Substitutions in a minibinder against a DUF2283 domain-containing protein

The target is a bacterial DUF2283 domain-containing protein.

Target sequence: MVFEYYPETDTLYIKLIDGVSAESEEIAPGVVLDFDEHNRVIGIEIEDASKFVDLSKVELRALPVVNLVLSERAAINH

Starting binder sequence: NPMLRRIIRAIKAAQHAGRIARRESMAKDQDMIERGDDNNEEKNGLRERIAALKERLDTLGVQLAYYETLLAQ

Predicted starting complex, target first:
């Protein structure tokens, strides 16, 4: 599962599983689901993410994660 | 009202294609930043495309709402 934040557009994308999106639907203002050809949700897009999501903390409880990878963005200031 | 349903499906297909294209441009912009790629012309082109696709998606959203209202009547 991949969480990617795009600061230029304040967009959070959550990739639930690898796959090709065949359809998408905005299920609420600024929340889009991606579906594969079998109608499975494979991704979630959240627009205006800093306004509606607490981006300062991620809490994982009982998740059977073997590896956790944190990738930093290159510094754009300075 | 089968005509309205076909129009709504076409708008939704255009929204999907636009969302995929916009995310691809955002991912490429992010990848250039993470590599330290300093091609300003290419980055400006990506950001212009991201903004243009946002504007098109907003227009399609307004059109979708209009036709969905007509279908509900």
């Amino acid at each position: 599962m991949v969480f990617e934040y795009y600061p230029e557009t304040d967009t959070l994308y959550i990739k639930l599983i690898d796959g090709v999106s065949a359809e998408s639907e905005e299920i609420a203002p600024g929340v889009v689901l991606d579906f594969d050809e079998h109608n499975r949700v494979i991704g979630i897009e959240i627009e205006d993410a800093s306004k509606f999501v607490d981006l300062s903390k991620v809490e994982l409880r009982a998740l059977p994660v073997v590896n956790l990878v944190l990738s930093e963005r290159a510094a754009i200031n300075h | 009202n089968p005509m309205l349903r076909r129009i709504i499906r076409a708008i939704k297909a255009a929204q999907h294609a636009g969302r995929i294209a916009r995310r691809e441009s955002m991912a490429k912009d992010q990848d250039m930043i993470e590599r330290g790629d300093d091609n300003n012309e290419e980055k400006n082109g990506l950001r212009e495309r991201i903004a243009a696709l946002k504007e098109r998606l907003d227009t399609l959203g307004v059109q979708l709402a209009y036709y969905e209202t007509l279908l509900a009547q």

All structures and outcomes described here are computed predictions, and none is an experimental measurement.

Candidate 1. R22K with M26F ranks worse than the starting design, which remains the template, the best design so far and the basis for each new candidate. Binder Arg22 only grazes target Thr9, while Met26 rests against target Tyr6, Thr9 and Thr11. A rigid ring may fit there less well than flexible methionine, but the candidate cannot be placed reliably, and neither substitution is tested alone.

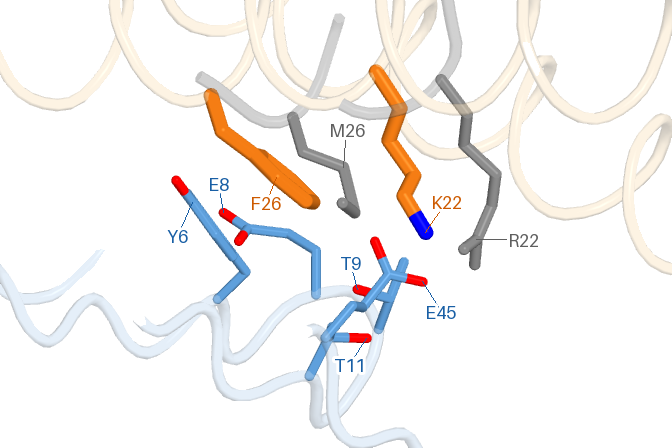
Binder M26F and R22K near target Tyr6, Thr9 and Thr11, with old side chains in gray, new ones in orange and target residues in blue. Dashes in these pictures mark polar contacts in a single prediction; only those that persist from model to model count as bonds in the text.

Candidate 2. R23E, R47L and I50R together are expected to hurt greatly. Binder Arg23, on the first helix, lies against target Tyr13 and forms salt bridges with target Asp34 and Glu45, whereas Arg47 and Ile50, on the second helix, make only marginal contact. No dependable pose emerges, but repulsion between the new glutamate and that acidic pair is a plausible cause.

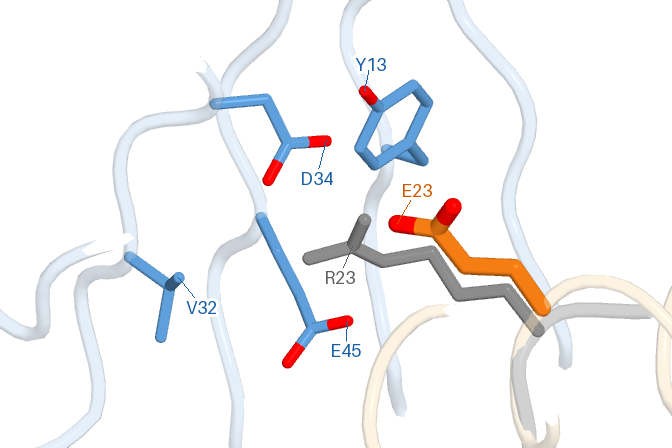
Binder R23E, overlaid on the template's pose, with target Tyr13, Val32, Asp34 and Glu45.

Candidate 3. With R23W and D29S, the design ranks far worse. Binder Asp29 has little contact with target Glu8 to lose, so suspicion falls on the tryptophan, which cannot replace the salt bridges of Arg23. The new contacts are uncertain.

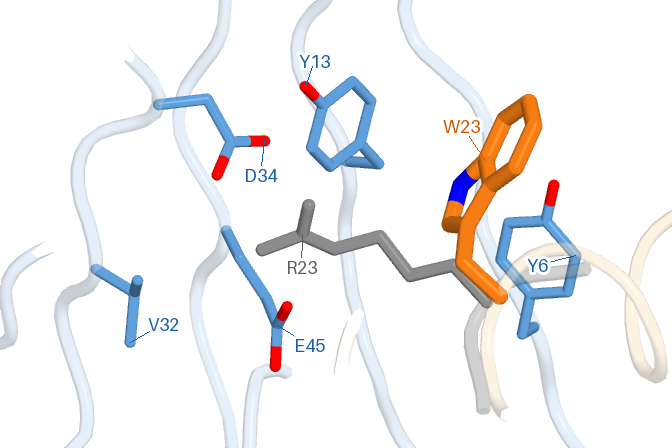
Binder R23W with target Tyr6, Tyr13, Asp34 and Glu45.

Candidate 4. R19Q plus R23Y underperforms badly in silico. In the template, binder Arg19 hydrogen-bonds to target Ser24 and leans on target Val32. The candidate has no reliable pose, perhaps because it gives up two long, positive side chains facing an acidic surface.

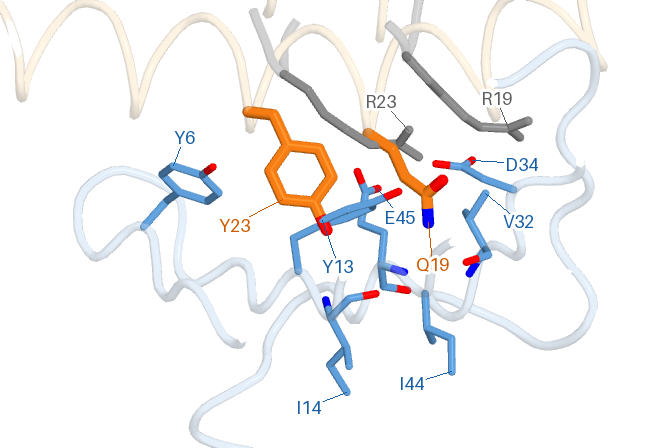
Binder R23Y and R19Q, overlaid on the template's pose, with target Tyr13, Val32, Asp34 and Glu45.

Candidate 5. R23L alone makes the modelled interaction much weaker. Leucine could in principle offer nonpolar contact to target Tyr13, but it has no charge to pair with target Asp34 and Glu45. Replacing binder Arg23 is enough by itself to leave the binding mode unresolved.

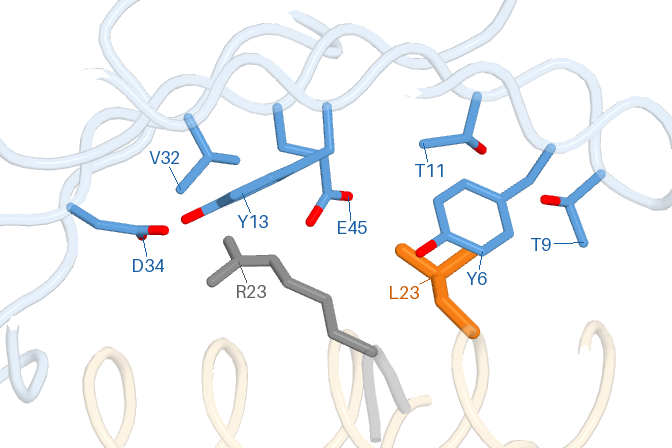
Binder R23L with target Tyr6, Tyr13, Asp34 and Glu45.

Candidate 6. Combining R19E with D29L is expected to hurt severely. Binder Arg19, the partner of target Ser24 and Val32, becomes an acid near target Glu25 and Glu26, while position 29 starts with only a glancing contact. Charge repulsion is a reasonable inference, although there is no trustworthy pose to support it.

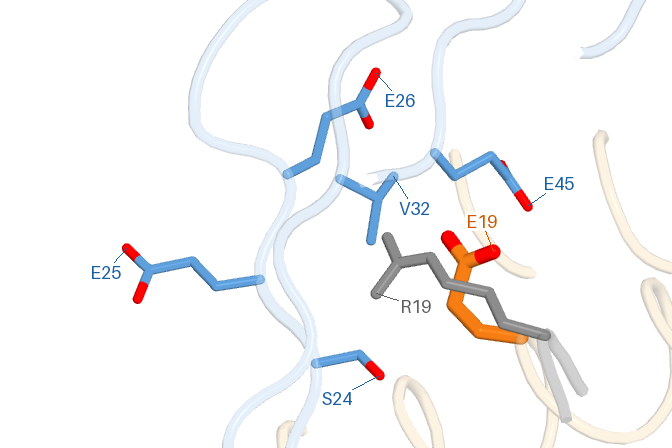
Binder R19E with target Ser24, Glu25, Glu26 and Val32.

Candidate 7. R23W, now on its own, ranks far worse. The binder again has no settled position, so D29S is not needed to explain the result of candidate 3. An aromatic ring appears to be no substitute for a positive charge beside target Asp34 and Glu45, even with target Tyr13 nearby.

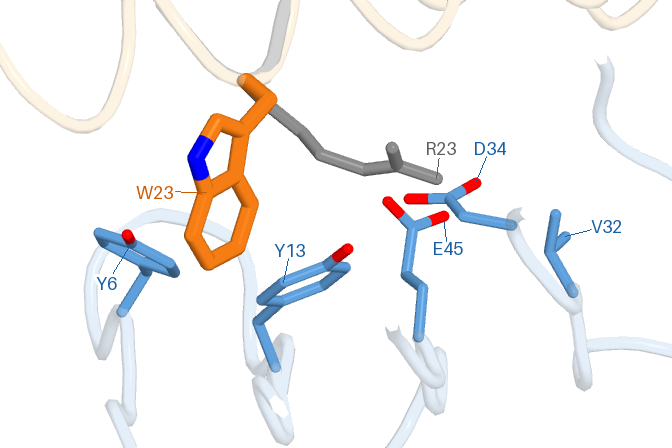
Binder R23W, overlaid on the template's pose, with target Tyr13, Asp34 and Glu45.

Candidate 8. Q30A outperforms the template in silico. Binder Gln30 touches target Tyr6 and Arg73, and alanine keeps only the Tyr6 contact. Elsewhere, binder Arg23 gains contact with target Tyr6, and binder Ile33 with target Pro7. In this background, trimming a polar side chain that makes no hydrogen bond to the target may let the helix settle better. This candidate becomes the template.

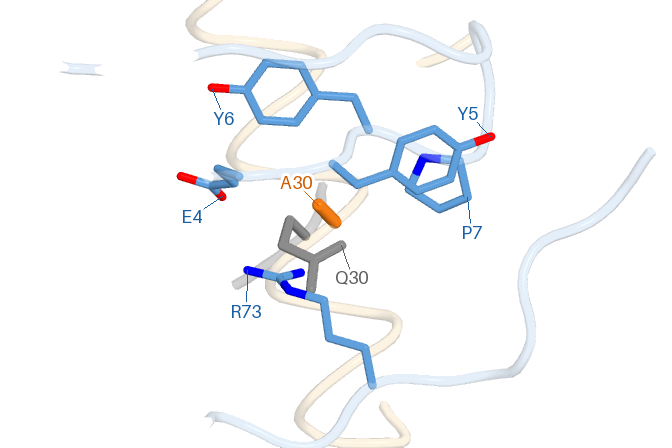
Binder Q30A with target Tyr6, Pro7 and Arg73.

Candidate 9. Under R19I and A30E, the modelled interaction gets far weaker. Isoleucine cannot reproduce the hydrogen bond from binder Arg19 to target Ser24, and glutamate puts a charge where alanine meets target Tyr6, near target Glu4. Either could be responsible, and the candidate's pose is too uncertain to say more.

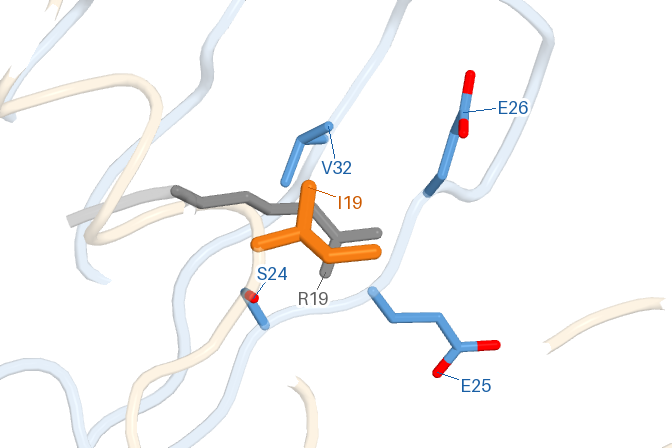
Binder R19I, overlaid on the template's pose, with target Ser24, Glu25, Glu26 and Val32.

Candidate 10. The set R19F, A30E and E34Q ranks far worse. Phenylalanine also lacks a donor for target Ser24, and glutamate again replaces the alanine against target Tyr6. Binder Glu34 only brushes target Ser71, Glu72 and Arg73 in the template. With no credible pose and three simultaneous changes, the effect of E34Q cannot be read.

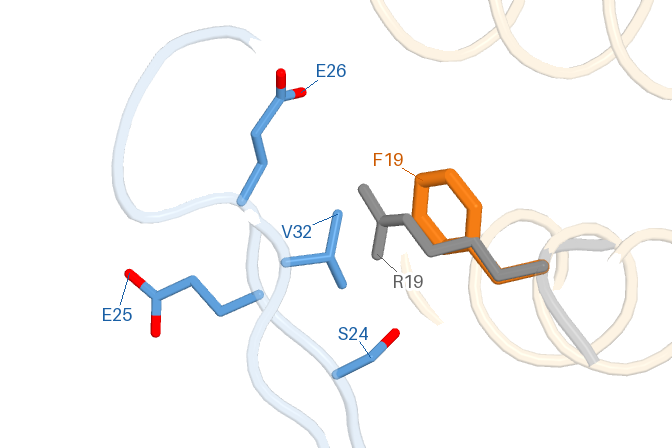
Binder R19F, overlaid on the template's pose, with target Ser24, Glu25, Glu26 and Val32.

Candidate 11. M26E, A30G and K54R underperform by a wide margin in silico. Glutamate brings charge to the methionine site on target Tyr6, Thr9 and Thr11, and glycine removes the methyl group touching Tyr6 and may loosen the helix. Binder Lys54 scarcely reaches target Glu47, so its conservative replacement seems the least likely cause, though the new contacts cannot be established.

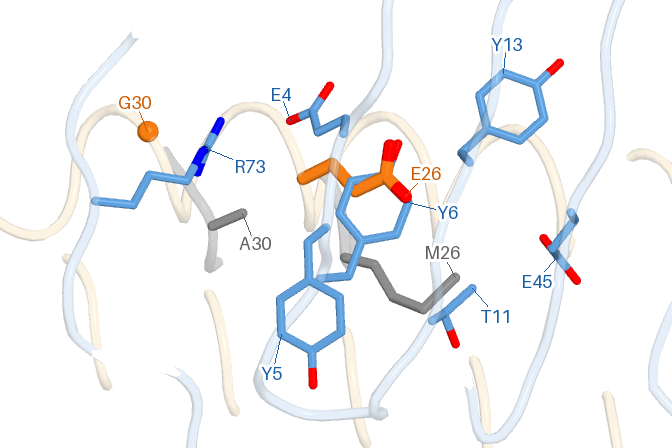
Binder M26E and A30G, overlaid on the template's pose, with target Glu4, Tyr6, Thr11 and Tyr13.

Candidate 12. D29L together with E34Q is expected to help. Binder Asp29 sits close to the like charge of target Glu8, whereas leucine nestles against that side chain. Binder Gln34 turns a marginal contact into a hydrogen bond with the backbone of target Glu72 and packing against target Arg73. Binder Lys54 also gains a salt bridge to target Glu47, while binder Arg23, Ile33 and Arg47 lose their packing against target Tyr6, Pro7 and Glu8, respectively. Removing acids near an acidic target probably contributes, though the credit cannot be divided. The result suggests that the accompanying substitutions account for the losses in candidates 6 and 10. Both changes enter the template.

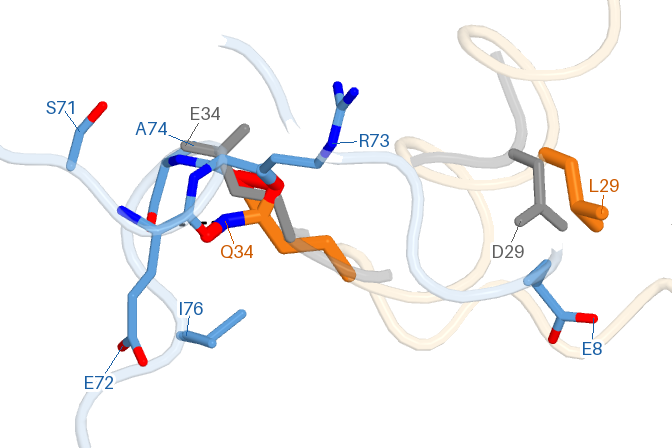
Binder E34Q and D29L with target Glu8, Glu72 and Arg73.

Candidate 13. L29E ranks worse. The glutamate still lies against target Glu8, as leucine does, but it brings like charges together, and a salt bridge between binder Arg47 and Glu8 is lost. This supports the inference that position 29 is better without an acid.

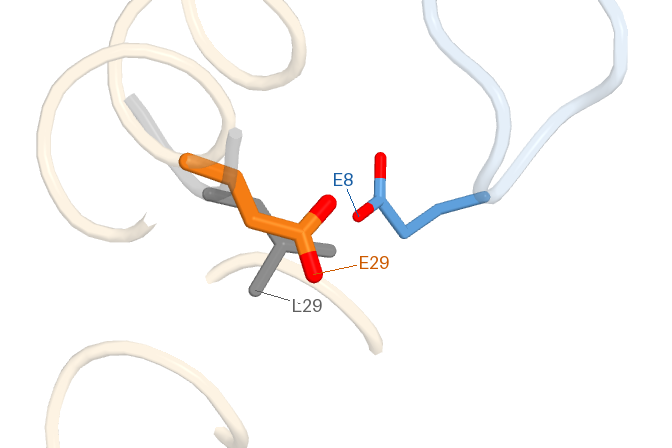
Binder L29E with target Glu8.

Candidate 14. The modelled interaction gets weaker with A27L. Both alanine and leucine at binder position 27 contact target Tyr6, so the contacts do not explain the difference. The larger side chain may simply be harder to accommodate.

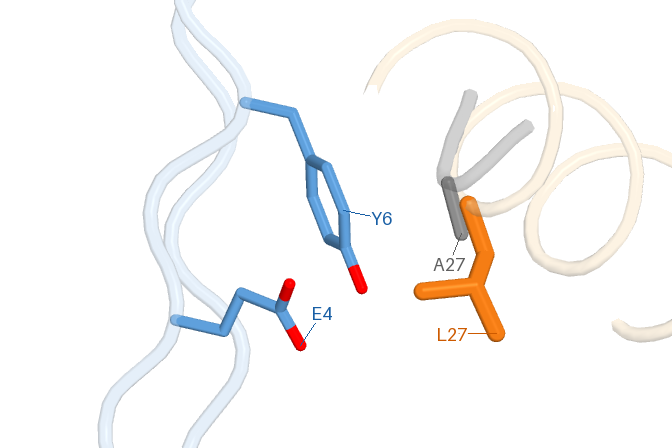
Binder A27L with target Glu4 and Tyr6.

Candidate 15. I20Q, A30Q and E68R jointly rank better. Binder position 20 stays peripheral, skimming target Ser21 and now target Asp34. The restored Gln30 keeps the contact with target Tyr6 and adds a hydrogen bond to the backbone of target Tyr5, which it lacks in the starting design. Binder Glu68 has no steady partner, but Arg68 forms a salt bridge with target Glu25, as binder Lys12 now does too. Given candidate 8, glutamine at 30 may depend on its background or be offset by these new charge pairs. All three substitutions pass into the template.

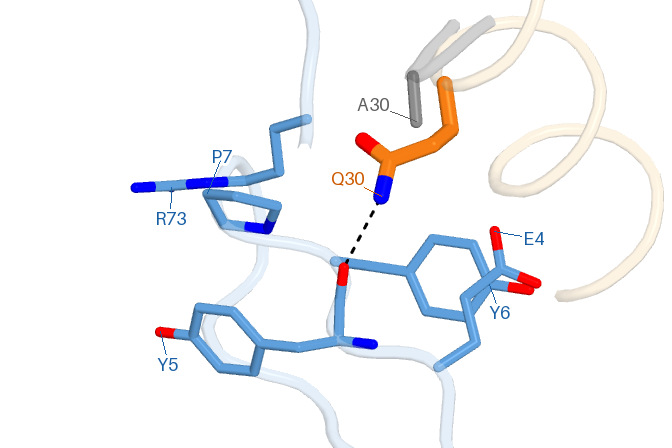
Binder A30Q with target Tyr5, Tyr6 and Arg73.

Candidate 16. R19K is expected to hurt substantially. Lysine keeps the positive charge and the contact with target Val32, and even forms a salt bridge with target Glu47, but the hydrogen bond to target Ser24 disappears. The site appears to need the reach and hydrogen-bonding geometry of arginine's guanidinium group, which charge alone does not supply.

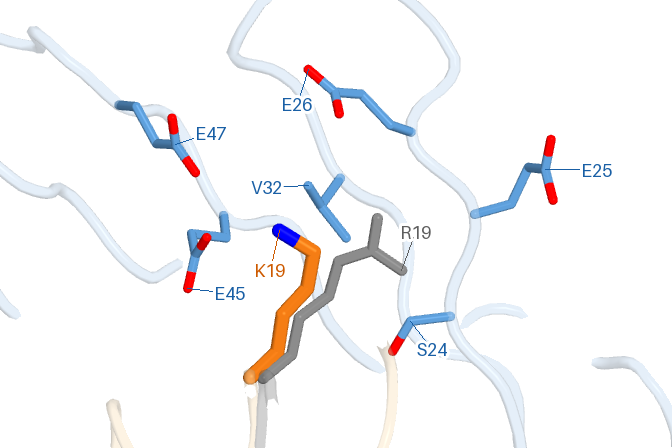
Binder R19K with target Ser24, Val32 and Glu47.

Candidate 17. R19S with Q20M heavily underperforms in silico. Binder Met20 makes fuller contact with target Ser21 than glutamine does, and binder His16 also gains packing there. The short Ser19, however, has no lasting contact with the target, and losing target Ser24 and Val32 probably outweighs those gains.

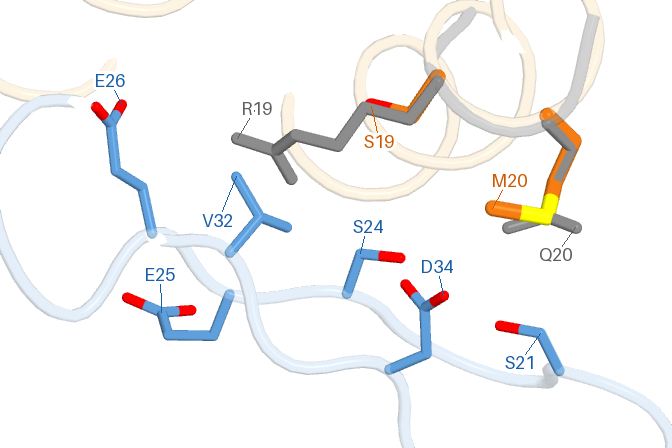
Binder Q20M and R19S with target Ser21, Ser24 and Val32.

The best design overall is candidate 15, which ranks far better than the start and has a confidently predicted interface. It carries I20Q, D29L, E34Q and E68R, with position 30 back to its original glutamine.

Final binder sequence: NPMLRRIIRAIKAAQHAGRQARRESMAKLQDMIQRGDDNNEEKNGLRERIAALKERLDTLGVQLAYYRTLLAQ

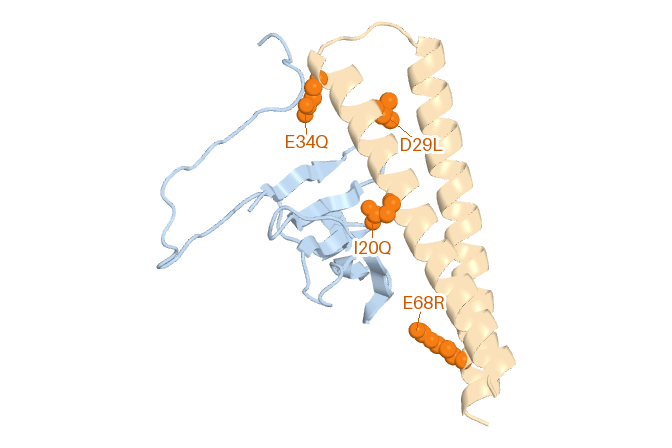
The whole final complex, with the target in pale blue, the binder in pale orange and the side chains that differ from the start as orange spheres.

The predictions favor a binder that meets this acidic target with well-placed positive charges. Two first-helix arginines are central: Arg19 for target Ser24 and Val32, and Arg23 for target Tyr13, Asp34 and Glu45. Binder His16, which is never varied, hydrogen-bonds to target Ser21 and the backbone of Glu23. Around target Tyr6, the favored binder residues are a flexible, nonpolar Met26, a small Ala27, and alanine or a hydrogen-bonding glutamine at 30. Neutral side chains are favored at 29 and 34, although the final model does not retain the Gln34 contacts. Further salt bridges join binder Lys12 and Arg68 to target Glu25, binder Arg47 to target Glu8, and binder Lys54 to target Glu47.

The predictions disfavor replacing either central arginine, even with lysine at 19, as well as leucine at binder position 27 and an acid at 29. Glutamate at 26 or 30, phenylalanine at 26 and glycine at 30 also look unfavorable, though each is tested only alongside other substitutions.